A lysine on one strand of the target, a cadherin domain of human protocadherin gamma-A2, offered a binder three things to hold: a charged tip, a long aliphatic stem and an accessible backbone.

Target sequence: GVEELELKISETTTPGFRIPLKNAHDADVGENALQKYALNPNDHFSLDVRRGADGNKYPELVLERSLDREEEAVHHLVLVASDGGDPVLSGTSRICVKVLDANDNAPVF

Starting nanobody (VHH): QLQLVESGGGLVQAGGSMRLSCAASRNSLIYIMGWHRQAPGKQRELVAKIENNTPDYADSVKGRFTISRDNTKNTVYLQMNSLKVEDTAVYYCAAEDFFEEDPYWGQGTQVTVSS

Co-folded model of the target and the binder:
């Protein structure tokens, strides 16, 4: 199925910031661990995939360029994962990144 | 069909530098992009590939070549420094679509390193 994930990230966040993403592994599939991940082309985020000590792969979203809420307040990303089986089983996660305004909490005075 | 367009080849003296680029013709979900090379009379060999943000290099080019990827344009770059005569080859861009097993190949660009 398709999962949806919402992230809220301040526009003041510095490039290099990392957001761990859930590993969409189905334990009922036995030893068919997710073999590969890809992120849709976009201007602001890249995908880094690290291998854990358990042999599983853990995707992380990496901010590559500063966010600007006035330019684009919501970024829509698509993460695709597959297990590399025969037949190949794959899943999709839709990621909605809402950019928070740096001055949300204006002084009351 | 996905098409790959290489650019940046040519003639360079040993010790020099050169940058290759390769752009995919459309916004496909591309899993791996990379470079292979083939010298006359030799088999095509992997030079460098990049899976998402993770590069992997052939031993013969480690420390001299750098691969990078612009995911917004499905474009991959190969920065080649400290070039040697043995780097002379036709360099081919390769890309693997996320859902397909067979890679796509560019037409190749000649890199010639003279001493």
């Amino acid at each position: 199925g398709v999962e949806e994930l919402e992230l809220k990230i301040s526009e003041t966040t510095t490039p290099g910031f990392r957001i761990p993403l859930k590993n969409a592994h189905d334990a009922d599939v036995g030893e068919n661990a997710l073999q590969k991940y890809a992120l849709n082309p976009n201007d602001h985020f890249s995908l880094d995939v690290r291998r854990g000590a358990d042999g599983n792969k853990y995707p992380e979203l990496v901010l590559e360029r500063s966010l600007d809420r006035e330019e684009e307040a919501v970024h829509h990303l698509v993460l695709v994962a597959s297990d590399g089986g025969d037949p190949v089983l794959s899943g999709t996660s839709r990621i909605c990144v809402k950019v928070l305004d740096a001055n949300d909490n204006a002084p009351v005075f | 069909q996905l098409q790959l367009v290489e650019s940046g080849g040519g003639l360079v003296q040993a010790g020099g530098s050169m940058r290759l680029s390769c752009a995919a013709s459309r916004n496909s979900l591309i899993y791996i992009m990379g470079w292979h090379r083939q010298a006359p009379g030799k088999q095509r060999e992997l030079v460098a590939k990049i899976e998402n943000n993770t590069p992997d290099y052939a031993d013969s080019v480690k420390g001299r070549f750098t691969i990078s990827r612009d995911n917004t344009k499905n474009t991959v770059y190969l920065q080649m420094n400290s070039l040697k005569v043995e780097d002379t080859a036709v360099y081919y861009c390769a890309a693997e679509d996320f859902f397909e097993e067979d890679p796509y190949w560019g037409q190749g660009t000649q890199v010639t390193v003279s001493s």

All structures and effects on binding were computed, and none was checked by experiment. Numbering is sequential along each chain, with no antibody scheme applied.

That lysine, target Lys36, initially lay against binder Tyr31 in CDR1 and Phe98 in CDR3. Binder Leu29 and Phe99 helped cover a nonpolar patch around target Ala38 and Val80, Asn52 and Asn53 in CDR2 supplied hydrogen bonds, and framework Thr72 rested on target Asn42 and Asp43. Each mutant was compared with the best design up to that point, its parent sequence.

The first mutant, Tyr31Ala/Asn53Phe, ranked lower than the start. Alanine removed the ring lying on target Lys36, and phenylalanine could not reproduce the asparagine's hydrogen bonds to target Ser46 and Glu64. Either loss may have mattered, but the complex was too uncertain to show new contacts.

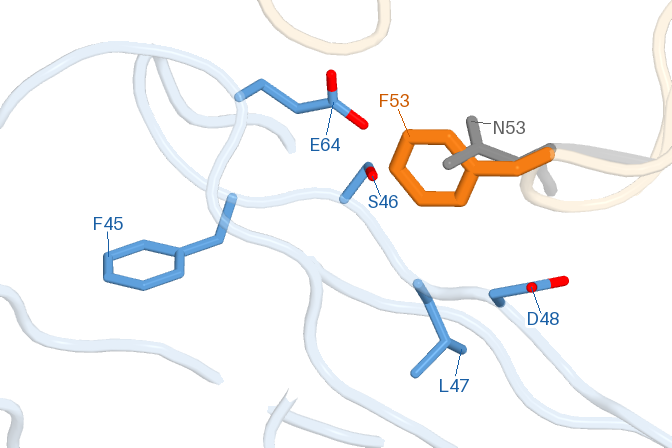
Asn53Phe overlaid on the parent pose near target Ser46 and Glu64, with the old side chain gray, the new one orange and target residues blue. These views use one predicted model apiece and draw its polar contacts as dashes; a bond that most other predictions lack is treated as absent in the text.

With Leu29Asp/Asn52Asp, predicted affinity fell sharply. Leu29 had covered target Ala38 and Val80, while Asn52 had hydrogen-bonded to the backbone of target Tyr37. No reliable pose emerged, though burying a carboxylate against nonpolar side chains or a backbone carbonyl would plausibly be costly.

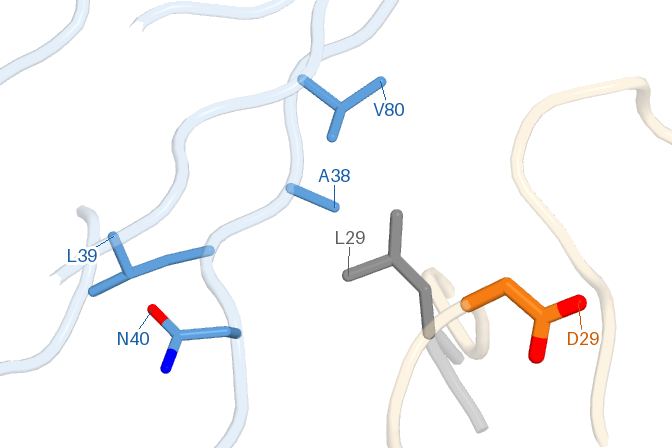
Leu29Asp overlaid on the parent pose beside target Ala38 and Val80.

The calculation strongly disfavored Asn53Met/Phe98Tyr/Phe99Trp. These edits removed the amide that bonded to target Ser46 and Glu64 and enlarged both rings lying on target Val80. Lost hydrogen bonds and crowding were both possible causes, with no dependable model to separate them.

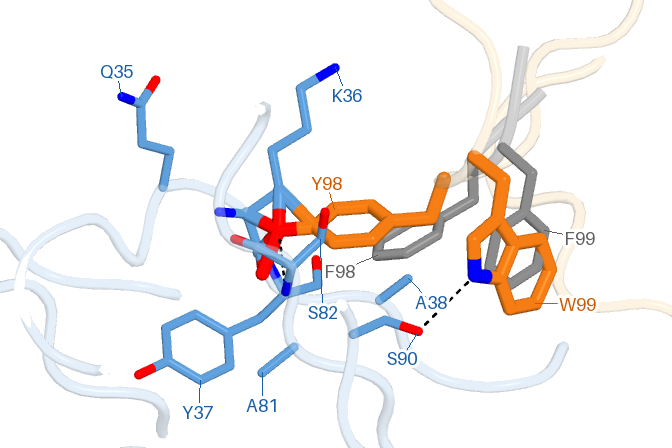
Phe98Tyr/Phe99Trp with target Lys36, Ala38, Ser82 and Ser90.

Asn52Met/Asn53Ser ranked far lower, and its placement was uncertain. Methionine had no side-chain donor for the backbone of target Tyr37, and serine may have been too short to bridge target Ser46 and Glu64 as asparagine had.

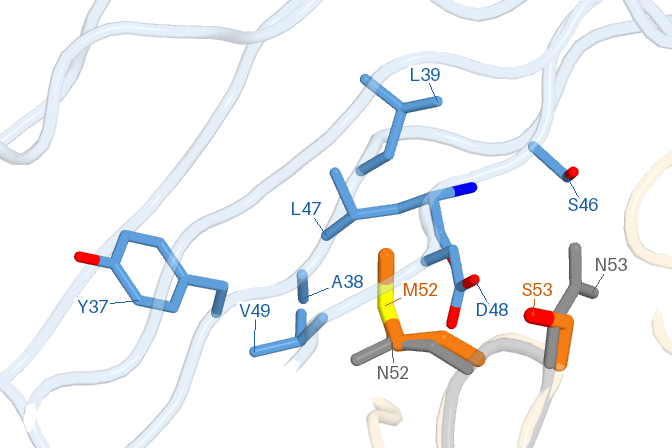
Asn52Met/Asn53Ser overlaid on the parent pose near target Tyr37, Ser46 and Leu47.

Predicted affinity fell for Leu29Ile/Tyr31Pro. Isoleucine reshaped the side chain facing target Ala38 and Val80, while proline removed the aromatic ring on target Lys36 and restricted the backbone. CDR1 may have been distorted, although the model was too doubtful to tell.

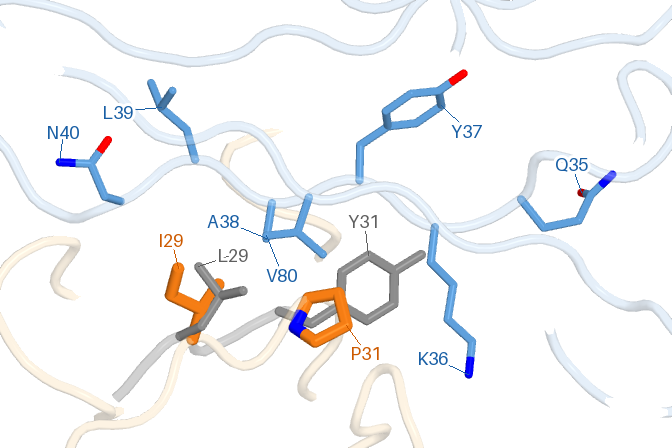
Leu29Ile/Tyr31Pro with target Lys36, Ala38 and Val80.

Leu29Phe/Phe99Tyr ranked higher and became the parent sequence. Phe29 kept the leucine's contacts with target Ala38 and Val80 and extended to Leu39, Asn40 and Val78, whereas Tyr99 only grazed target Val80 and Thr92. Binder Asn53 also gained a hydrogen bond to the backbone of target Leu47. A broad ring covering more of the patch was an appealing explanation, but neither edit was tested alone.

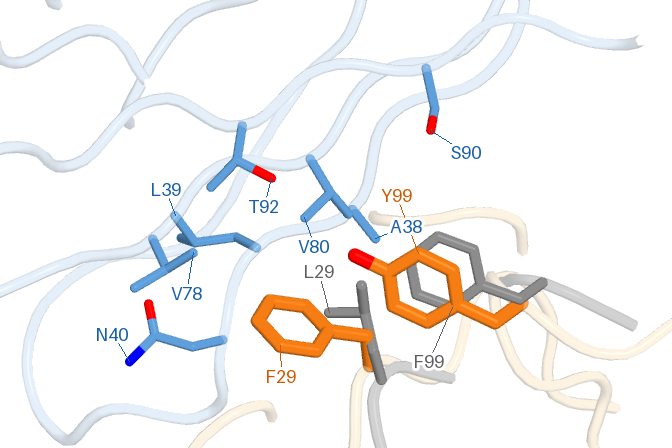
Leu29Phe/Phe99Tyr with target Ala38, Asn40, Val78, Val80 and Thr92.

Ser28Ala/Phe98Val was heavily disfavored against this new parent sequence. Ser28 had merely brushed target Pro41, but Phe98 had spanned two target strands, from Lys36 to Ala38 and from Val80 to Ser82. Without a trustworthy pose, the drop could not be assigned to either the missing hydroxyl or the missing ring.

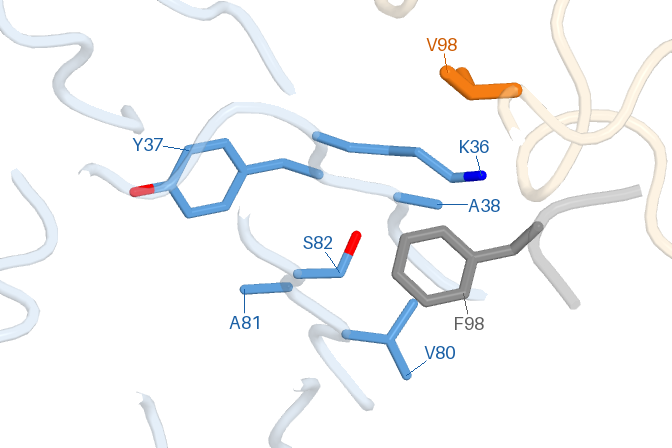
Phe98Val overlaid on the parent pose among target Lys36, Ala38, Val80 and Ser82.

Phe29Ile/Tyr31Phe/Phe98Ile left predicted affinity about level and was not kept. Ile29 lost target Leu39, Phe31 stayed on target Lys36, and Ile98 reached the same residues as the ring had, without its backbone hydrogen bond to Lys36. New packing by binder Asn74 on target Pro41 and by Tyr99 on target Val80 may have offset the losses.

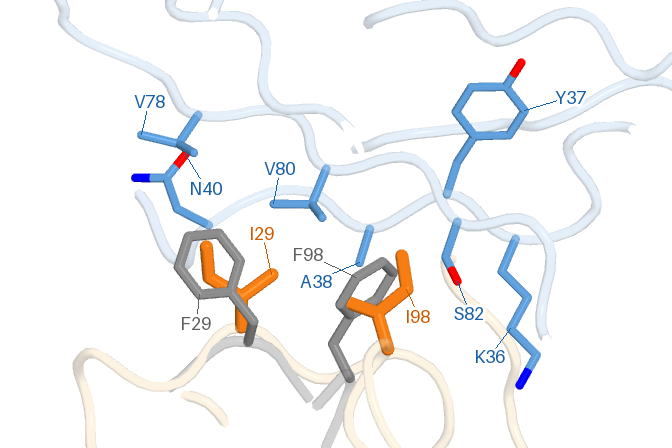
Phe29Ile and Phe98Ile with target Lys36, Ala38, Val78 and Val80.

For Tyr31Thr/Phe98Asp, predicted affinity fell steeply. Both rings beside target Lys36 were gone, and the binder could not be placed with confidence. Aspartate might seem a natural partner for lysine, but position 98 also faced target Ala38 and Val80, probably poor surroundings for a charge.

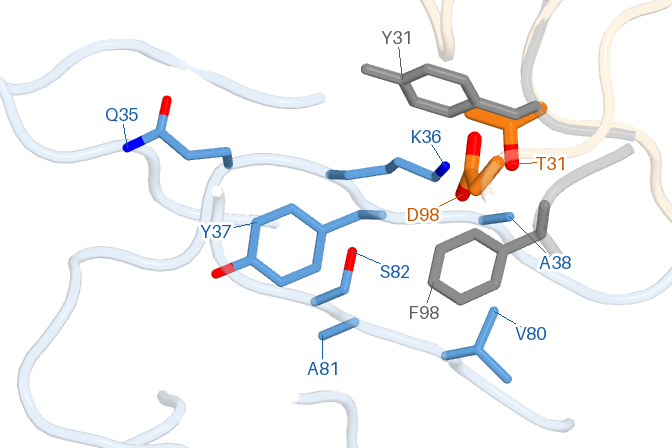
Tyr31Thr/Phe98Asp overlaid on the parent pose near target Lys36, Ala38 and Val80.

Tyr31Phe/Thr54Tyr/Phe98Val ranked about the same as the parent sequence, which was retained. Phe31 still lay on target Lys36, and Tyr54 turned glancing contacts into a hydrogen bond to target Asp48 and packing on Val49. Val98 covered less than the ring had, and its backbone hydrogen bond went to target Ser82 instead of Lys36. Binder Glu51 gained a salt bridge to target Lys57 while Asn52 left target Leu47, so gains and losses apparently cancelled. Valine was evidently tolerable at 98 in this company.

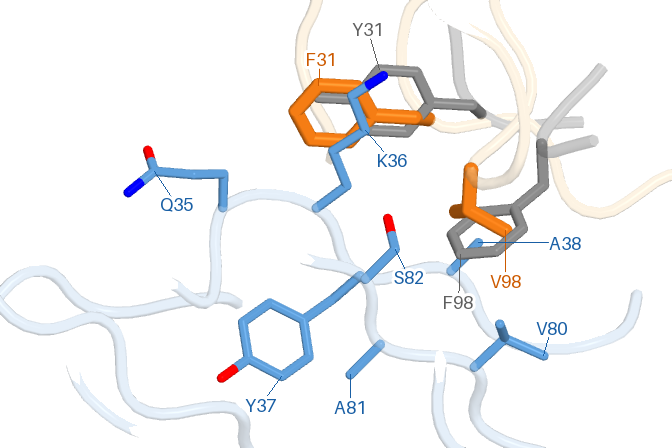
Tyr31Phe and Phe98Val with target Lys36, Ala38, Val80 and Ser82.

The mutant Ser28Ile/Tyr31Phe/Thr54Leu ranked much lower and gave no credible complex. The old contacts explained little: Ser28 and Thr54 had only skimmed the target, and phenylalanine at 31 had already been tolerated beside target Lys36. This second large fall involving Ser28 suggested, without proving, a role for it in shaping CDR1.

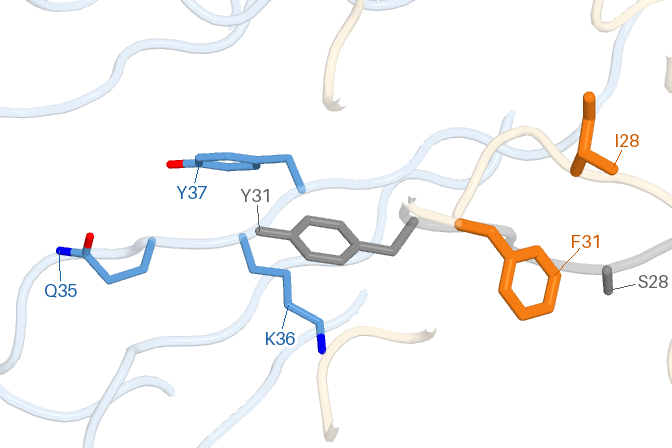
Ser28Ile and Tyr31Phe overlaid on the parent pose, with target Gln35, Lys36 and Tyr37.

Predicted affinity rose with Phe98Val/Glu100Arg/Glu101Arg, and all three edits were carried forward. Neither glutamate had made steady contact. Now Arg100 made a backbone hydrogen bond to target Lys36, and Arg101 bonded to the backbone of target Gly84 and Gly85 while lying against Asp86 and Val88. Val98 stayed on the nonpolar patch with a backbone hydrogen bond to target Ser82, Tyr99 settled on target Val80 and Ser90, and Glu51 paired with target Lys57. Replacing negative with positive charge near the target's Asp86 loop probably helped, though the edits shared the credit.

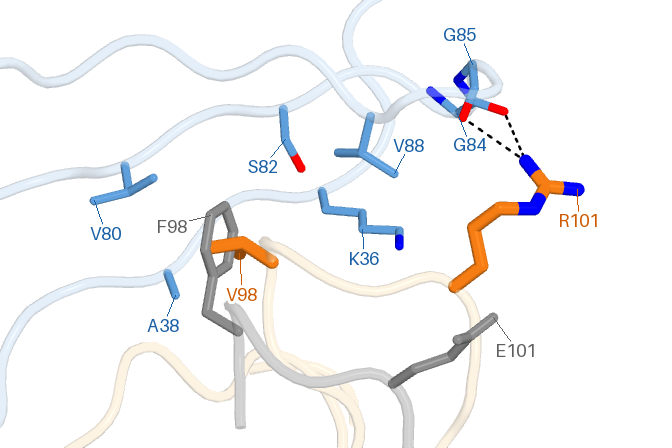
Phe98Val and Glu101Arg with target Lys36, Ser82, Gly84, Gly85 and Val88.

Asn53Tyr/Asp97Glu was disfavored by the calculation. Tyr53 simply leaned on target Ser46, giving up the asparagine's hydrogen bonds to that residue and the Leu47 backbone, and binder Thr72 lost target Asn42. Position 97 hardly reached target Lys36 either way, so the lost hydrogen bonds seemed the likelier cause.

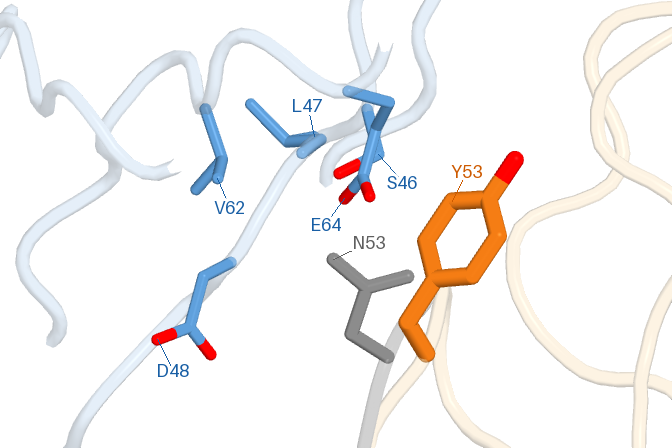
Asn53Tyr with target Ser46, Leu47 and Glu64.

The calculation favored Tyr31Val/Asn53Arg, making it the parent sequence. Arg53 kept the hydrogen bond to target Ser46, stretched over Asp48 and Val62, and formed a salt bridge with Glu64, despite the nearby positive charge of target Arg18. Val31 still touched target Lys36, which gained a salt bridge to binder Glu96, perhaps because the smaller side chain left room. Together these gains apparently outweighed losing the Glu51 salt bridge and hydrogen bonds to the target backbone at Tyr37, Leu47 and Gly85.

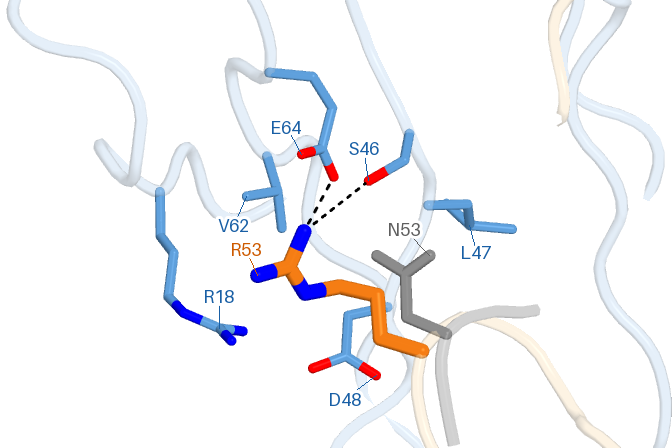
Asn53Arg with target Arg18, Ser46, Asp48, Val62 and Glu64.

Val31Tyr/Asp102Pro ranked lower. The restored tyrosine lay on target Lys36, but the lysine lost its salt bridge to binder Glu96 and its backbone hydrogen bond with Arg100, even as Glu51 regained target Lys57. This fitted the idea that a ring at 31 competed for space. Position 102 made no lasting contact before or after, although proline could also have altered CDR3.

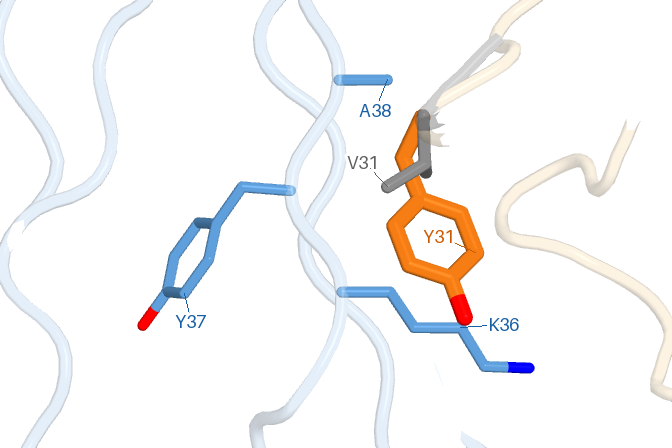
Val31Tyr with target Lys36, Tyr37 and Ala38.

With Ile32Ser/Asn52Tyr, predicted affinity rose, and both edits were kept. Asn52 had been left touching only target Leu47, whereas Tyr52 restored the hydrogen bond to the target's Tyr37 backbone and nestled against Tyr37, Leu47 and Val49. Tyrosine combines a broad surface with a hydrogen-bond donor, which may explain why it suited a site where the aspartate and methionine mutants had fared badly. Binder Arg101 regained target Gly85 but left Val88. Position 32 had no steady contact in either form, so any contribution was presumably indirect.

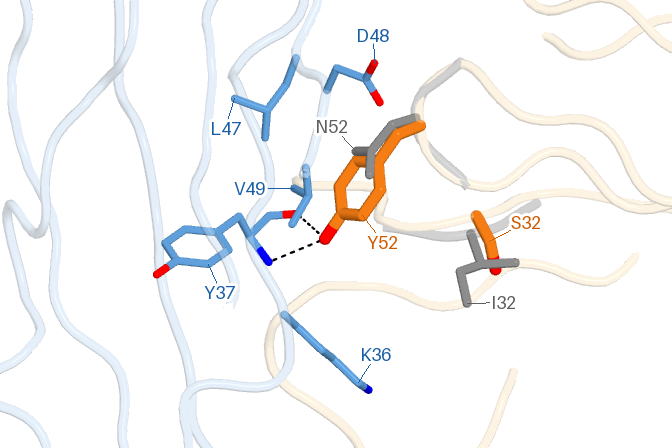
Ile32Ser/Asn52Tyr with target Tyr37, Leu47 and Val49.

Ser28Thr/Phe29Ile/Arg53Gly ranked far below the parent sequence. Ile29 retained only target Ala38, and Gly53 lost all the arginine's contacts, including the salt bridge to target Glu64. Binder Val98 also slipped off target Lys36 and Tyr37, while Thr28, like serine, scarcely met target Pro41. Thinning several parts of the interface at once probably accounted for the fall.

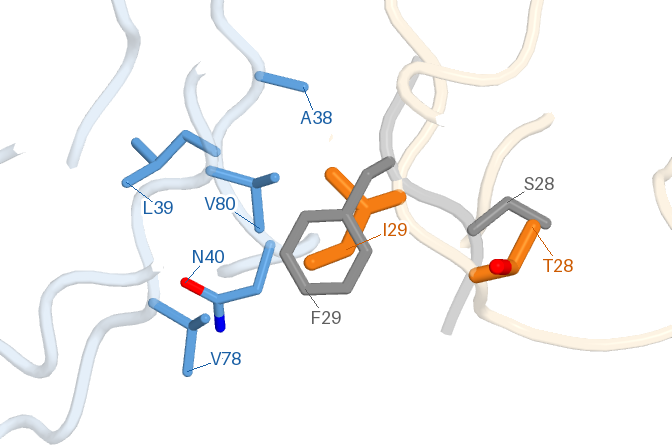
Ser28Thr and Phe29Ile with target Ala38, Leu39, Asn40, Val78 and Val80.

The best design overall was therefore the mutant that added Ile32Ser/Asn52Tyr. It ranked far higher than the start, from which it differed by Leu29Phe/Tyr31Val/Ile32Ser/Asn52Tyr/Asn53Arg/Phe98Val/Phe99Tyr/Glu100Arg/Glu101Arg, and its interface was predicted with confidence.

Final sequence: QLQLVESGGGLVQAGGSMRLSCAASRNSFIVSMGWHRQAPGKQRELVAKIEYRTPDYADSVKGRFTISRDNTKNTVYLQMNSLKVEDTAVYYCAAEDVYRRDPYWGQGTQVTVSS

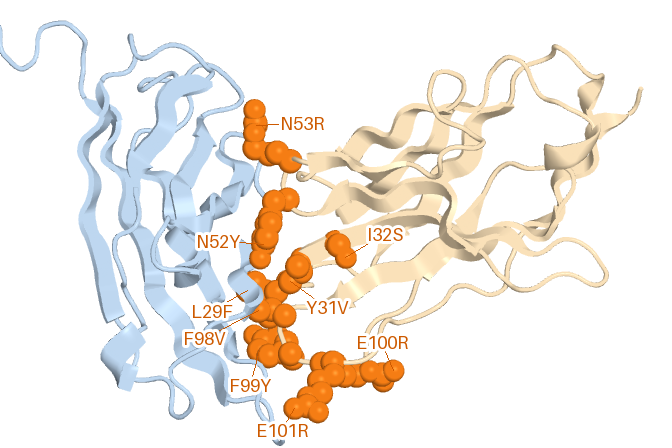
The whole final complex, with the target pale blue, the binder pale orange and side chains that differ from the start as orange spheres.

Although every edit was judged in combination, the predictions favored nonpolar cover for the patch around target Ala38 and Val80: phenylalanine at binder position 29, a hydrophobic residue at 98, where valine sufficed, and tyrosine alongside at 99. Around target Lys36 they favored a compact valine at 31, a salt bridge from Glu96 and a backbone hydrogen bond with Arg100. Elsewhere they preferred side chains that both packed and made polar bonds: Tyr52 at the backbone of target Tyr37, Arg53 at target Ser46 and Glu64, and Arg101 on the target loop from Gly84 to Asp86. They disfavored mutants that put aspartate on the nonpolar patch, introduced proline at 31 or 102, replaced Ser28, or gave up the polar contacts made from positions 52 and 53.